The target is a bacterial acetyltransferase of the GCN5 family, a group of enzymes that transfer acetyl groups from acetyl-CoA to their substrates.

Target sequence: MVSALTIRPATDHDGDAIGNLIKAVFSDYPGCVFDRHGEFPERDAIASSFAADHGHIWVVEDAQSRILGCLGVTYSPAIGKAELHKVYLDRATRGQGIAQRMLTTALNWLGQTHVDCTDIVLWTDIRFEAGHRFYEKCGFTRTGETRDLDDLSVSSEYRFAANPADIRARIRQS

The site is a largely acidic stretch running from D35 to D53, joined by D150 from another loop. Helical H37, G38 and E39 lead into a loop bearing P41, E42, R43, D44 and A45, followed by a helix presenting S48, S49, A52 and D53. Nothing here has been tested at the bench: the structures and all changes in affinity are computed.

The starting design is a 72-residue minibinder: MLKGRLRRRYRRLFEALEEIVEERRLPPPIPFERLLAGGDDPRFAEFSPGELYVLMVLYNREWEEERRRREQ

Co-folded model of the target and the binder:
């Protein structure tokens, strides 16, 4: 059985492990290709780049220090909105509520660090259907916006948005 | 080459950085605070501070690798 999972702040030294995680997650979706060099330029500055965007990034670590998940958030002081980025979980973490724990961790940090935050948004690949259901269960709604990415996977993404307080209330009652 | 592996977005930002470095005569390795000094440059308007940080790291790394090649 998978040992206990710990959520901790990422450091700039976690970049290669996060890259390996993304590659593993993408392998579950036909047509998704992870171009590490073209799509992950922030590898060696993963934590510092989030900090520069008024944000933070966490990883999920098992007892052997393997990185099995990540979730990051950025914040825009100009518009009072946060955005989730780099939300990836290895399939080995399924069934343990880890996605909900990661989101709770980020929301607590956001509430303490950016008390004026009114919205949290994200963009997610239209192919990541389990992710869509997770976000909707947590209180996110689709805004109706889509975008196309210039990447090797020829990705299209849906935009989701939520009020952080509503998410916290939903998670507390689940 | 760095530019051959980056998304088109980062290529444009890398080119803008090269112009600013030349215009302002910024000697590498460039600290992040000096990249942002002197007010808002419109060439960076579409990029976040985090993206600029990444670009600075990549630029300084490429300069250091070039320096090492010249010394060998």
């Amino acid at each position: 059985m998978v040992s206990a999972l710990t959520i901790r702040p990422a450091t700039d030294h976690d970049g290669d492990a996060i890259g390996n995680l993304i590659k593993a997650v993408f392998s579950d979706y036909p047509g998704c290709v992870f171009d590490r060099h073209g799509e992950f330029p922030e590898r060696d500055a993963i934590a510092s780049s989030f900090a520069a965007d008024h944000g933070h990034i966490w990883v999920v670590e098992d007892a052997q220090s393997r990185i099995l998940g990540c979730l990051g958030v950025t914040y825009s002081p100009a518009i009072g909105k946060a955005e989730l980025h780099k939300v990836y979980l290895d399939r080995a973490t399924r069934g343990q509520g880890i996605a909900q724990r990661m989101l709770t961790t980020a929301l607590n940090w956001l509430g303490q660090t950016h008390v004026d935050c009114t919205d949290i948004v994200l963009w997610t690949d239209i192919r990541f259907e389990a992710g869509h259901r997770f976000y909707e269960k947590c209180g996110f709604t689709r805004t109706g916006e889509t975008r196309d990415l210039d990447d090797l996977s020829v990705s299209s993404e849906y935009r989701f948005a939520a009020n952080p307080a509503d998410i916290r209330a939903r998670i507390r009652q689940s | 080459m760095l530019k051959g592996r980056l998304r088109r977005r980062y290529r444009r930002l890398f080119e803008a950085l090269e112009e600013i470095v030349e215009e302002r005569r910024l000697p590498p390795p460039i600290p992040f605070e000096r990249l942002l000094a002197g007010g808002d440059d419109p060439r960076f308007a579409e990029f976040s501070p985090g993206e600029l940080y990444v670009l600075m790291v990549l630029y300084n790394r490429e300069w250091e690798e070039e320096r090492r090649r010249r010394e060998q």

The binder's third helix supplies much of the interface. Its G50 backbone hydrogen-bonds to target D53, as does binder S48 just before the helix. Further along, Y53 lies over target A45, S48 and A52, V54 meets target P41 and E42, and R61 pairs with target D44. Elsewhere, binder R7 rests on target G38 and E39, R8 forms a salt bridge with target D150, Y10 touches target P41, and F32 touches target A52. This is the initial working design, against which a mutant is judged until a better one replaces it.

The first mutant combines L58→V with R61→H, and predicted affinity falls. Leucine and valine both only graze target P41. The clearer change is at binder position 61, where arginine lies against target D44 and forms a salt bridge, while the shorter, mostly neutral histidine makes no lasting contact. Losing that charge pair is a plausible cause, though the valine may contribute.

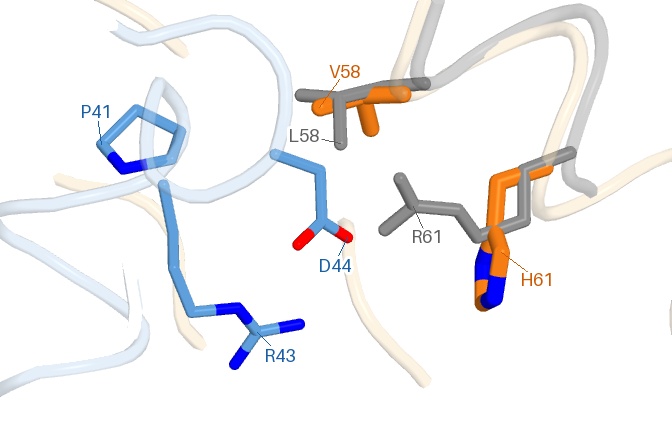
R61→H and L58→V beside target P41, R43 and D44, with old side chains in gray, new ones in orange and target residues in blue. Each close-up shows one of several predicted models, with close polar atoms joined by dashes; the text follows the consensus of the predictions, so the two can differ.

With L6→S and G50→S, predicted affinity falls sharply, and the binder can no longer be placed reliably. Binder L6 only brushes target H37, G38 and P41, whereas G50 gives a backbone hydrogen bond to target D53. A side chain might disturb that close approach, but without a trustworthy complex this is conjecture.

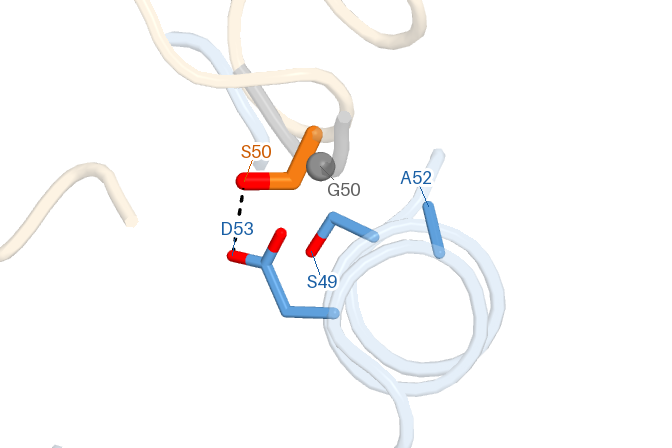
G50→S near target S49, A52 and D53.

Pairing G50→L with Y53→L also brings a steep fall in predicted affinity and leaves the binding mode uncertain. One mutation puts bulk beside the backbone bond to target D53, and the other removes the ring covering target A45, S48 and A52. This mutant alone cannot separate their effects.

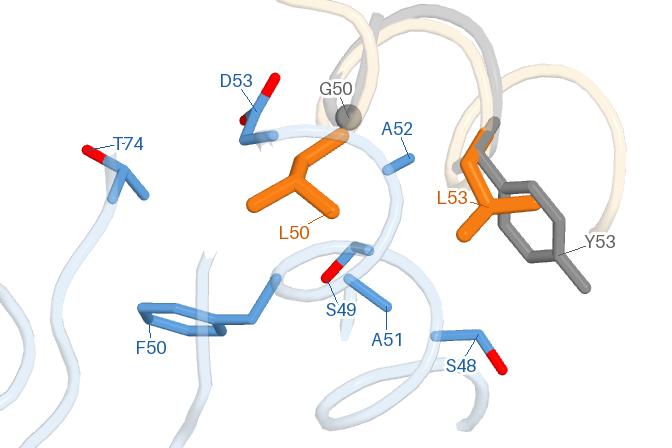
Y53→L and G50→L, laid onto the earlier design's pose, with target residues including S48, S49, A52 and D53.

Predicted affinity rises with G39→A and M56→Q. Neither binder position holds a steady contact with the target before or after, so the interface offers no explanation. Alanine may stiffen the binder's loop, and glutamine may suit its surroundings better than methionine. Both mutations enter the working design.

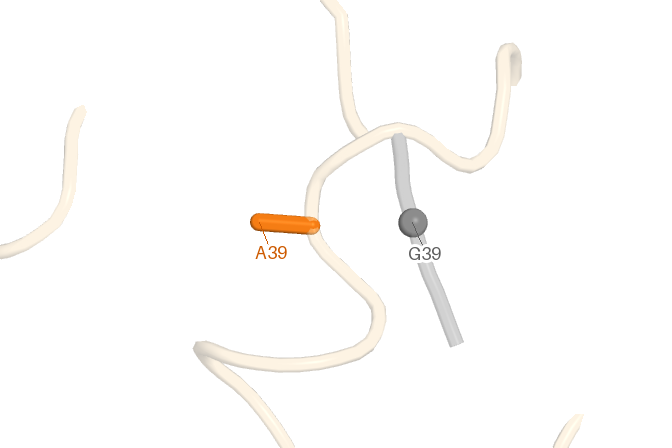
G39→A, with the old binder laid onto the new pose and no target residue close enough to draw.

G38→H together with R61→K raises predicted affinity, and both are kept. Binder position 38, in the second helix, stays clear of the target. Lysine at 61 retains the salt bridge to target D44 and is no longer flagged for the close approach to target R43 that arginine makes. Less repulsion could help, as could replacing a flexible glycine in a helix, but neither effect is isolated.

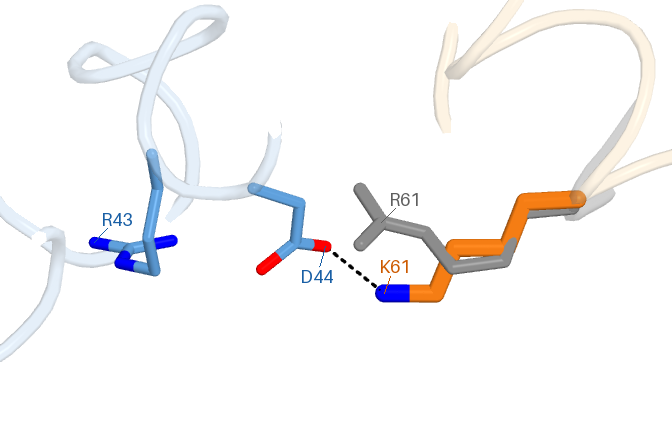
R61→K beside target R43 and D44.

Introducing R7→Y and L58→F lowers predicted affinity. Binder R7 rests against target E39, while tyrosine only skims G38 and E39, and phenylalanine loses the leucine's faint contact with target P41. The binder shifts, bringing its R5 onto target L149. Neither ring finds a good seat, and the new contact apparently does not compensate.

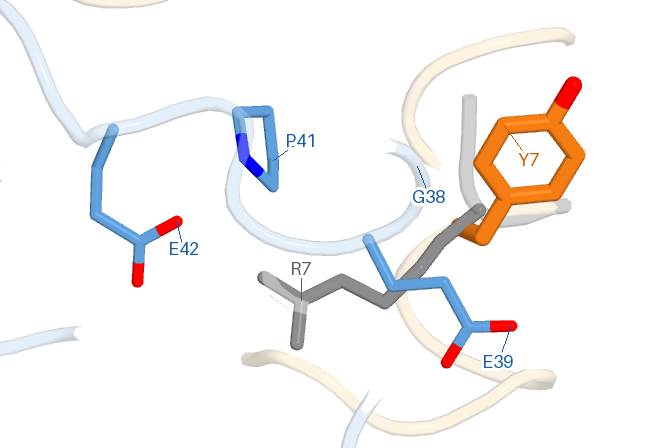
R7→Y near target G38, E39, P41 and E42.

For F14→W with L55→V, predicted affinity rises. These positions, in the binder's first and third helices, make no steady target contact in either form. The changes appear elsewhere: binder L58 now packs against target P41, while R7 leaves target E39 and Y53 leaves target A52. Perhaps altered packing within the binder adjusts how its helices meet the site. The working design takes both mutations.

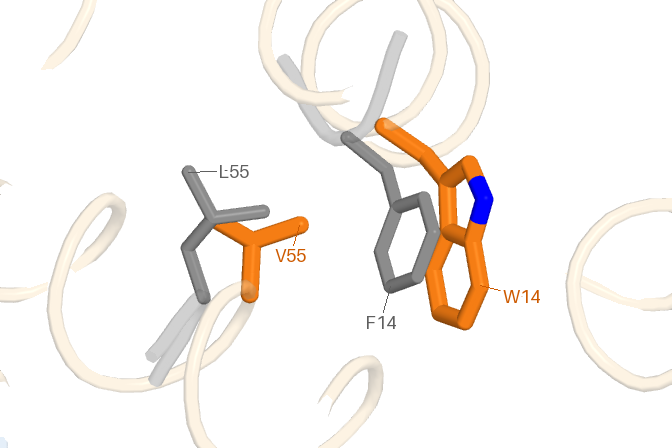
F14→W and L55→V, with no target residue close enough to draw.

A large fall in predicted affinity follows E51→L and V57→I. Both positions sit at the edge of the interface: binder 51 grazes target D53 either way, and 57 goes from brushing target D44 and A45 to brushing A45 alone. Binder L6 and R7 gain contacts with target P41 and E39, respectively, but three others are lost: R8 packing against target D150, P49 against A52 and L58 against P41. The larger hydrophobic side chains may unsettle the helix, although their own contacts say little.

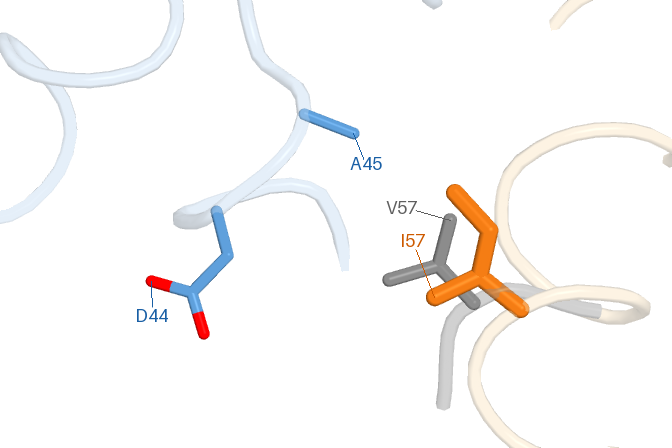
V57→I beside target D44 and A45.

R5→N and R7→N leave predicted affinity essentially unchanged, and the working design stays as it is. Asparagine at binder position 5 has only a light touch on target H37 and G38, where arginine lay against H37. At 7, it gives up packing on target P41 but keeps the backbone-to-backbone hydrogen bond with target G38 and adds another bond to that backbone. Binder R8 also loses its packing on target D150. These trades seem to balance, suggesting that the loop does not depend on its two arginines.

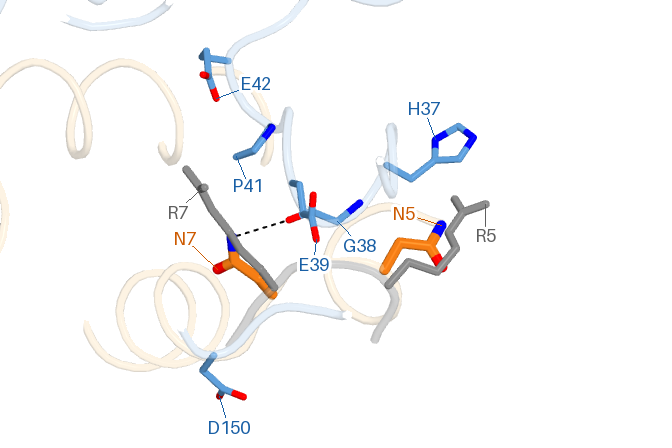
R7→N and R5→N near target H37, G38, E39 and P41.

The conservative pair Y53→F and L58→V makes predicted affinity fall. Phenylalanine still covers target A45 and S48, valine still reaches target P41, and binder R7 even regains target E39, so the contacts do not account for the result. This is the second decline involving valine at 58, hinting that a shorter, β-branched side chain serves the helix less well than leucine.

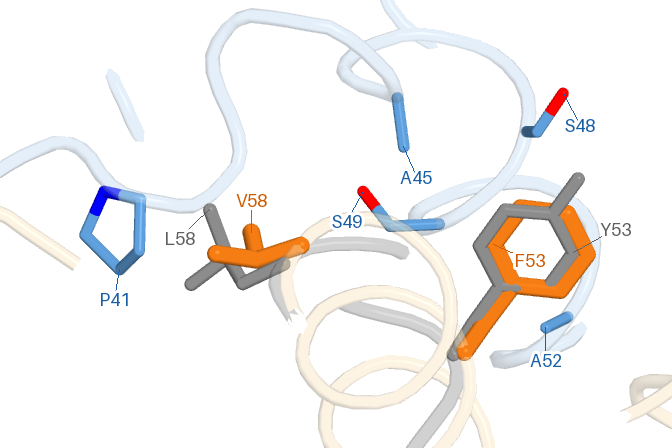
Y53→F and L58→V near target P41, A45, S48 and A52.

When G50→A is combined with Y53→H, predicted affinity falls heavily and no dependable complex emerges. Histidine is a smaller, more polar replacement for the ring over target A45 and S48. Alanine adds only a methyl group beside the bond to target D53, yet it is the third replacement of binder G50 to coincide with the loss of a defined pose.

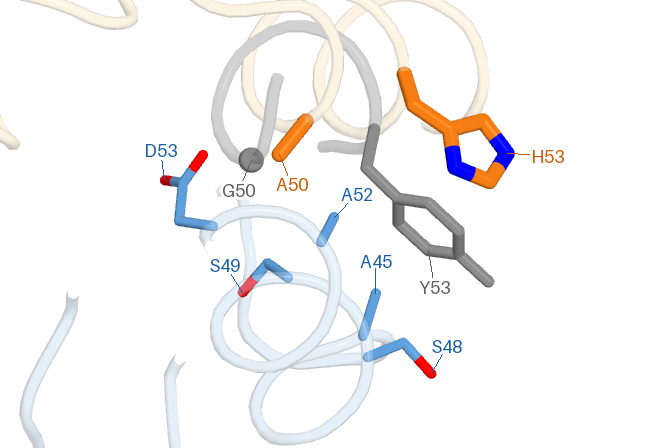
G50→A and Y53→H near target A45, S48, S49, A52 and D53.

Predicted affinity holds about level with R5→K and R8→N, which are not carried forward. Lysine makes lighter contact with target H37 than arginine does. Asparagine at binder position 8 stays against target D150 and exchanges the salt bridge for a hydrogen bond, so a neutral donor appears adequate for this carboxylate.

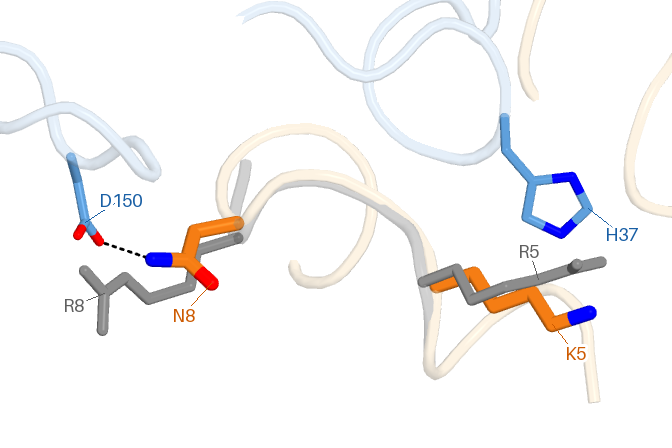
R5→K and R8→N beside target H37 and D150.

S48→L with L58→F produces a marked fall in predicted affinity, and the binder shifts. Leucine cannot make the hydrogen bond from binder S48 to target D53 and scarcely reaches that residue. Phenylalanine does pack against target P41, but both mutants containing it have now moved. The missing bond and the bulkier ring could each be responsible.

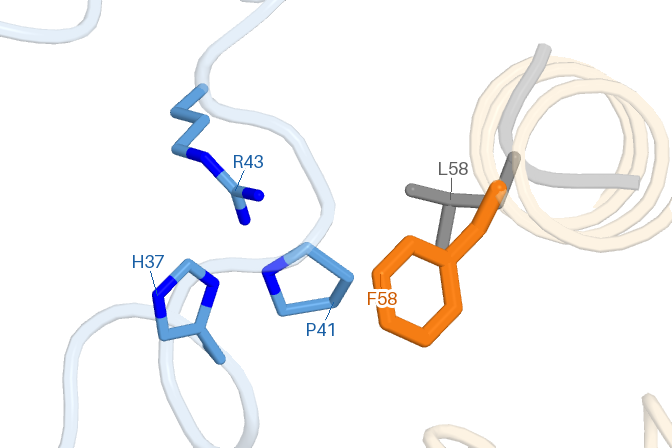
L58→F near target H37, P41 and R43.

With S48→R and G50→I, predicted affinity falls a long way. Arginine forms a salt bridge with target D53 and a hydrogen bond to the backbone of target Y75. Isoleucine keeps the backbone bond to D53 and packs against target S49, F50 and D53, while binder L6 gains target P41 and R7 gains a salt bridge with target E39. However, binder P49 comes off target A52 and Y53 comes off target A45. The new contacts look attractive, but the added bulk may prevent the helix from lying as it did.

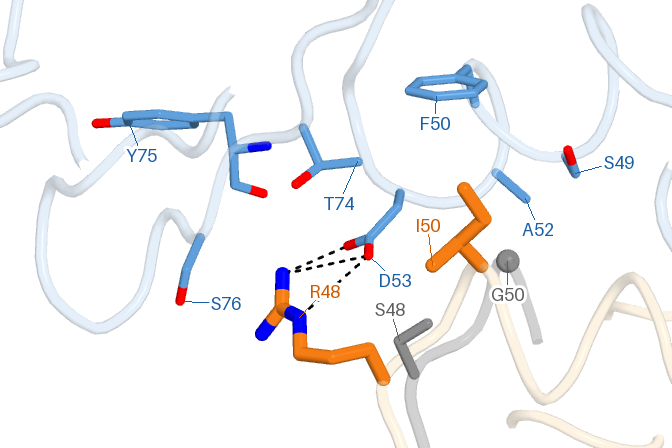
G50→I and S48→R near target S49, F50, D53 and Y75.

Making L6→A and V54→T causes predicted affinity to fall. Alanine packs against target P41, which leucine only brushed, and threonine keeps valine's contacts with target P41 and E42. The binder nevertheless shifts, and its L58 loses P41. Threonine has valine's shape with a hydroxyl in place of a methyl, which may be a poorer match for the nonpolar proline ring.

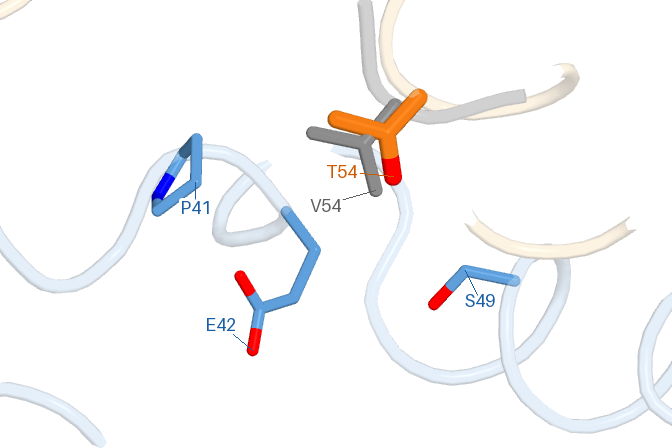
V54→T beside target P41, E42 and S49.

Y53→L and K61→R make little difference to predicted affinity, and the working design is retained. Leucine covers target A45 and S48 as tyrosine does, while binder L2 gains target E39 and Y10 packs and hydrogen-bonds with target E42. Arginine keeps the salt bridge to target D44, and this time it is the lysine that sits close to target R43, so that repulsion is no fixed property of either residue. The tolerance of leucine at 53 also points toward G50→L as the trouble in their earlier pairing, though the background differs.

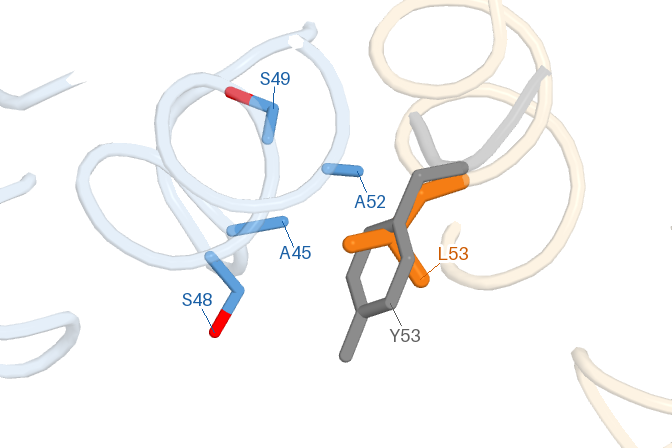
Y53→L near target A45, S48, S49 and A52.

Predicted affinity falls for R12→A with L58→H. Binder position 12 has no steady target contact in either form. Histidine at 58 packs against target P41 and adds a hydrogen bond to its backbone, but that may not repay the cost of partly burying a polar ring. An effect of losing R12 on the binder itself cannot be excluded.

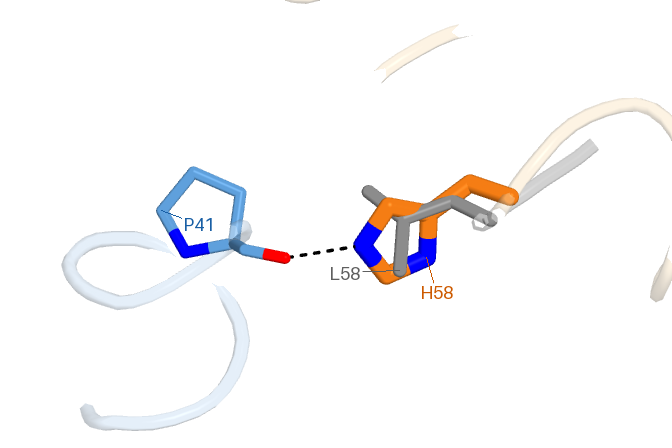
L58→H beside target P41.

The best design is therefore the one reached with F14→W and L55→V, which also carries G38→H, G39→A, M56→Q and R61→K. Its modelled interface is confident, and its predicted affinity is far above that of the start, although only K61 among the six new residues makes steady contact with the target.

Final sequence: MLKGRLRRRYRRLWEALEEIVEERRLPPPIPFERLLAHADDPRFAEFSPGELYVVQVLYNKEWEEERRRREQ

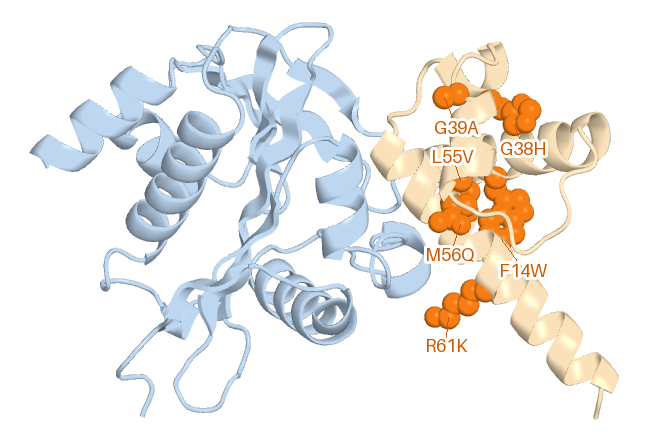
The whole final complex, with the target in pale blue, the binder in pale orange and side chains that differ from the start as orange spheres.

Against this target, the predictions favor a helix lying closely along the stretch from P41 to D53. At its start, they favor binder S48 and G50 hydrogen-bonding to target D53, with P49 and F32 against target A52. Every mutant replacing binder S48 or G50 suffers a large predicted loss, even when it adds contacts, so larger residues are best avoided there, as is the combination of L51 and I57. Binder position 53 needs to cover target A45 and S48, and either tyrosine or leucine appears able to do so.

Around target P41, the predictions favor nonpolar packing from binder Y10, V54 and L58 over threonine at 54 or valine, phenylalanine or histidine at 58. Target D44 is best met by lysine or arginine at 61. The binder's N-terminal region is more forgiving: position 7 can bond to the backbone of target G38 as arginine or asparagine, though the tyrosine mutant fares worse, and either of the first two can serve target D150 from position 8. Since all mutations come in pairs, these preferences remain inferences. Every predicted gain includes a mutation away from the interface, so the residues supporting the binder's helices deserve attention alongside those touching the target.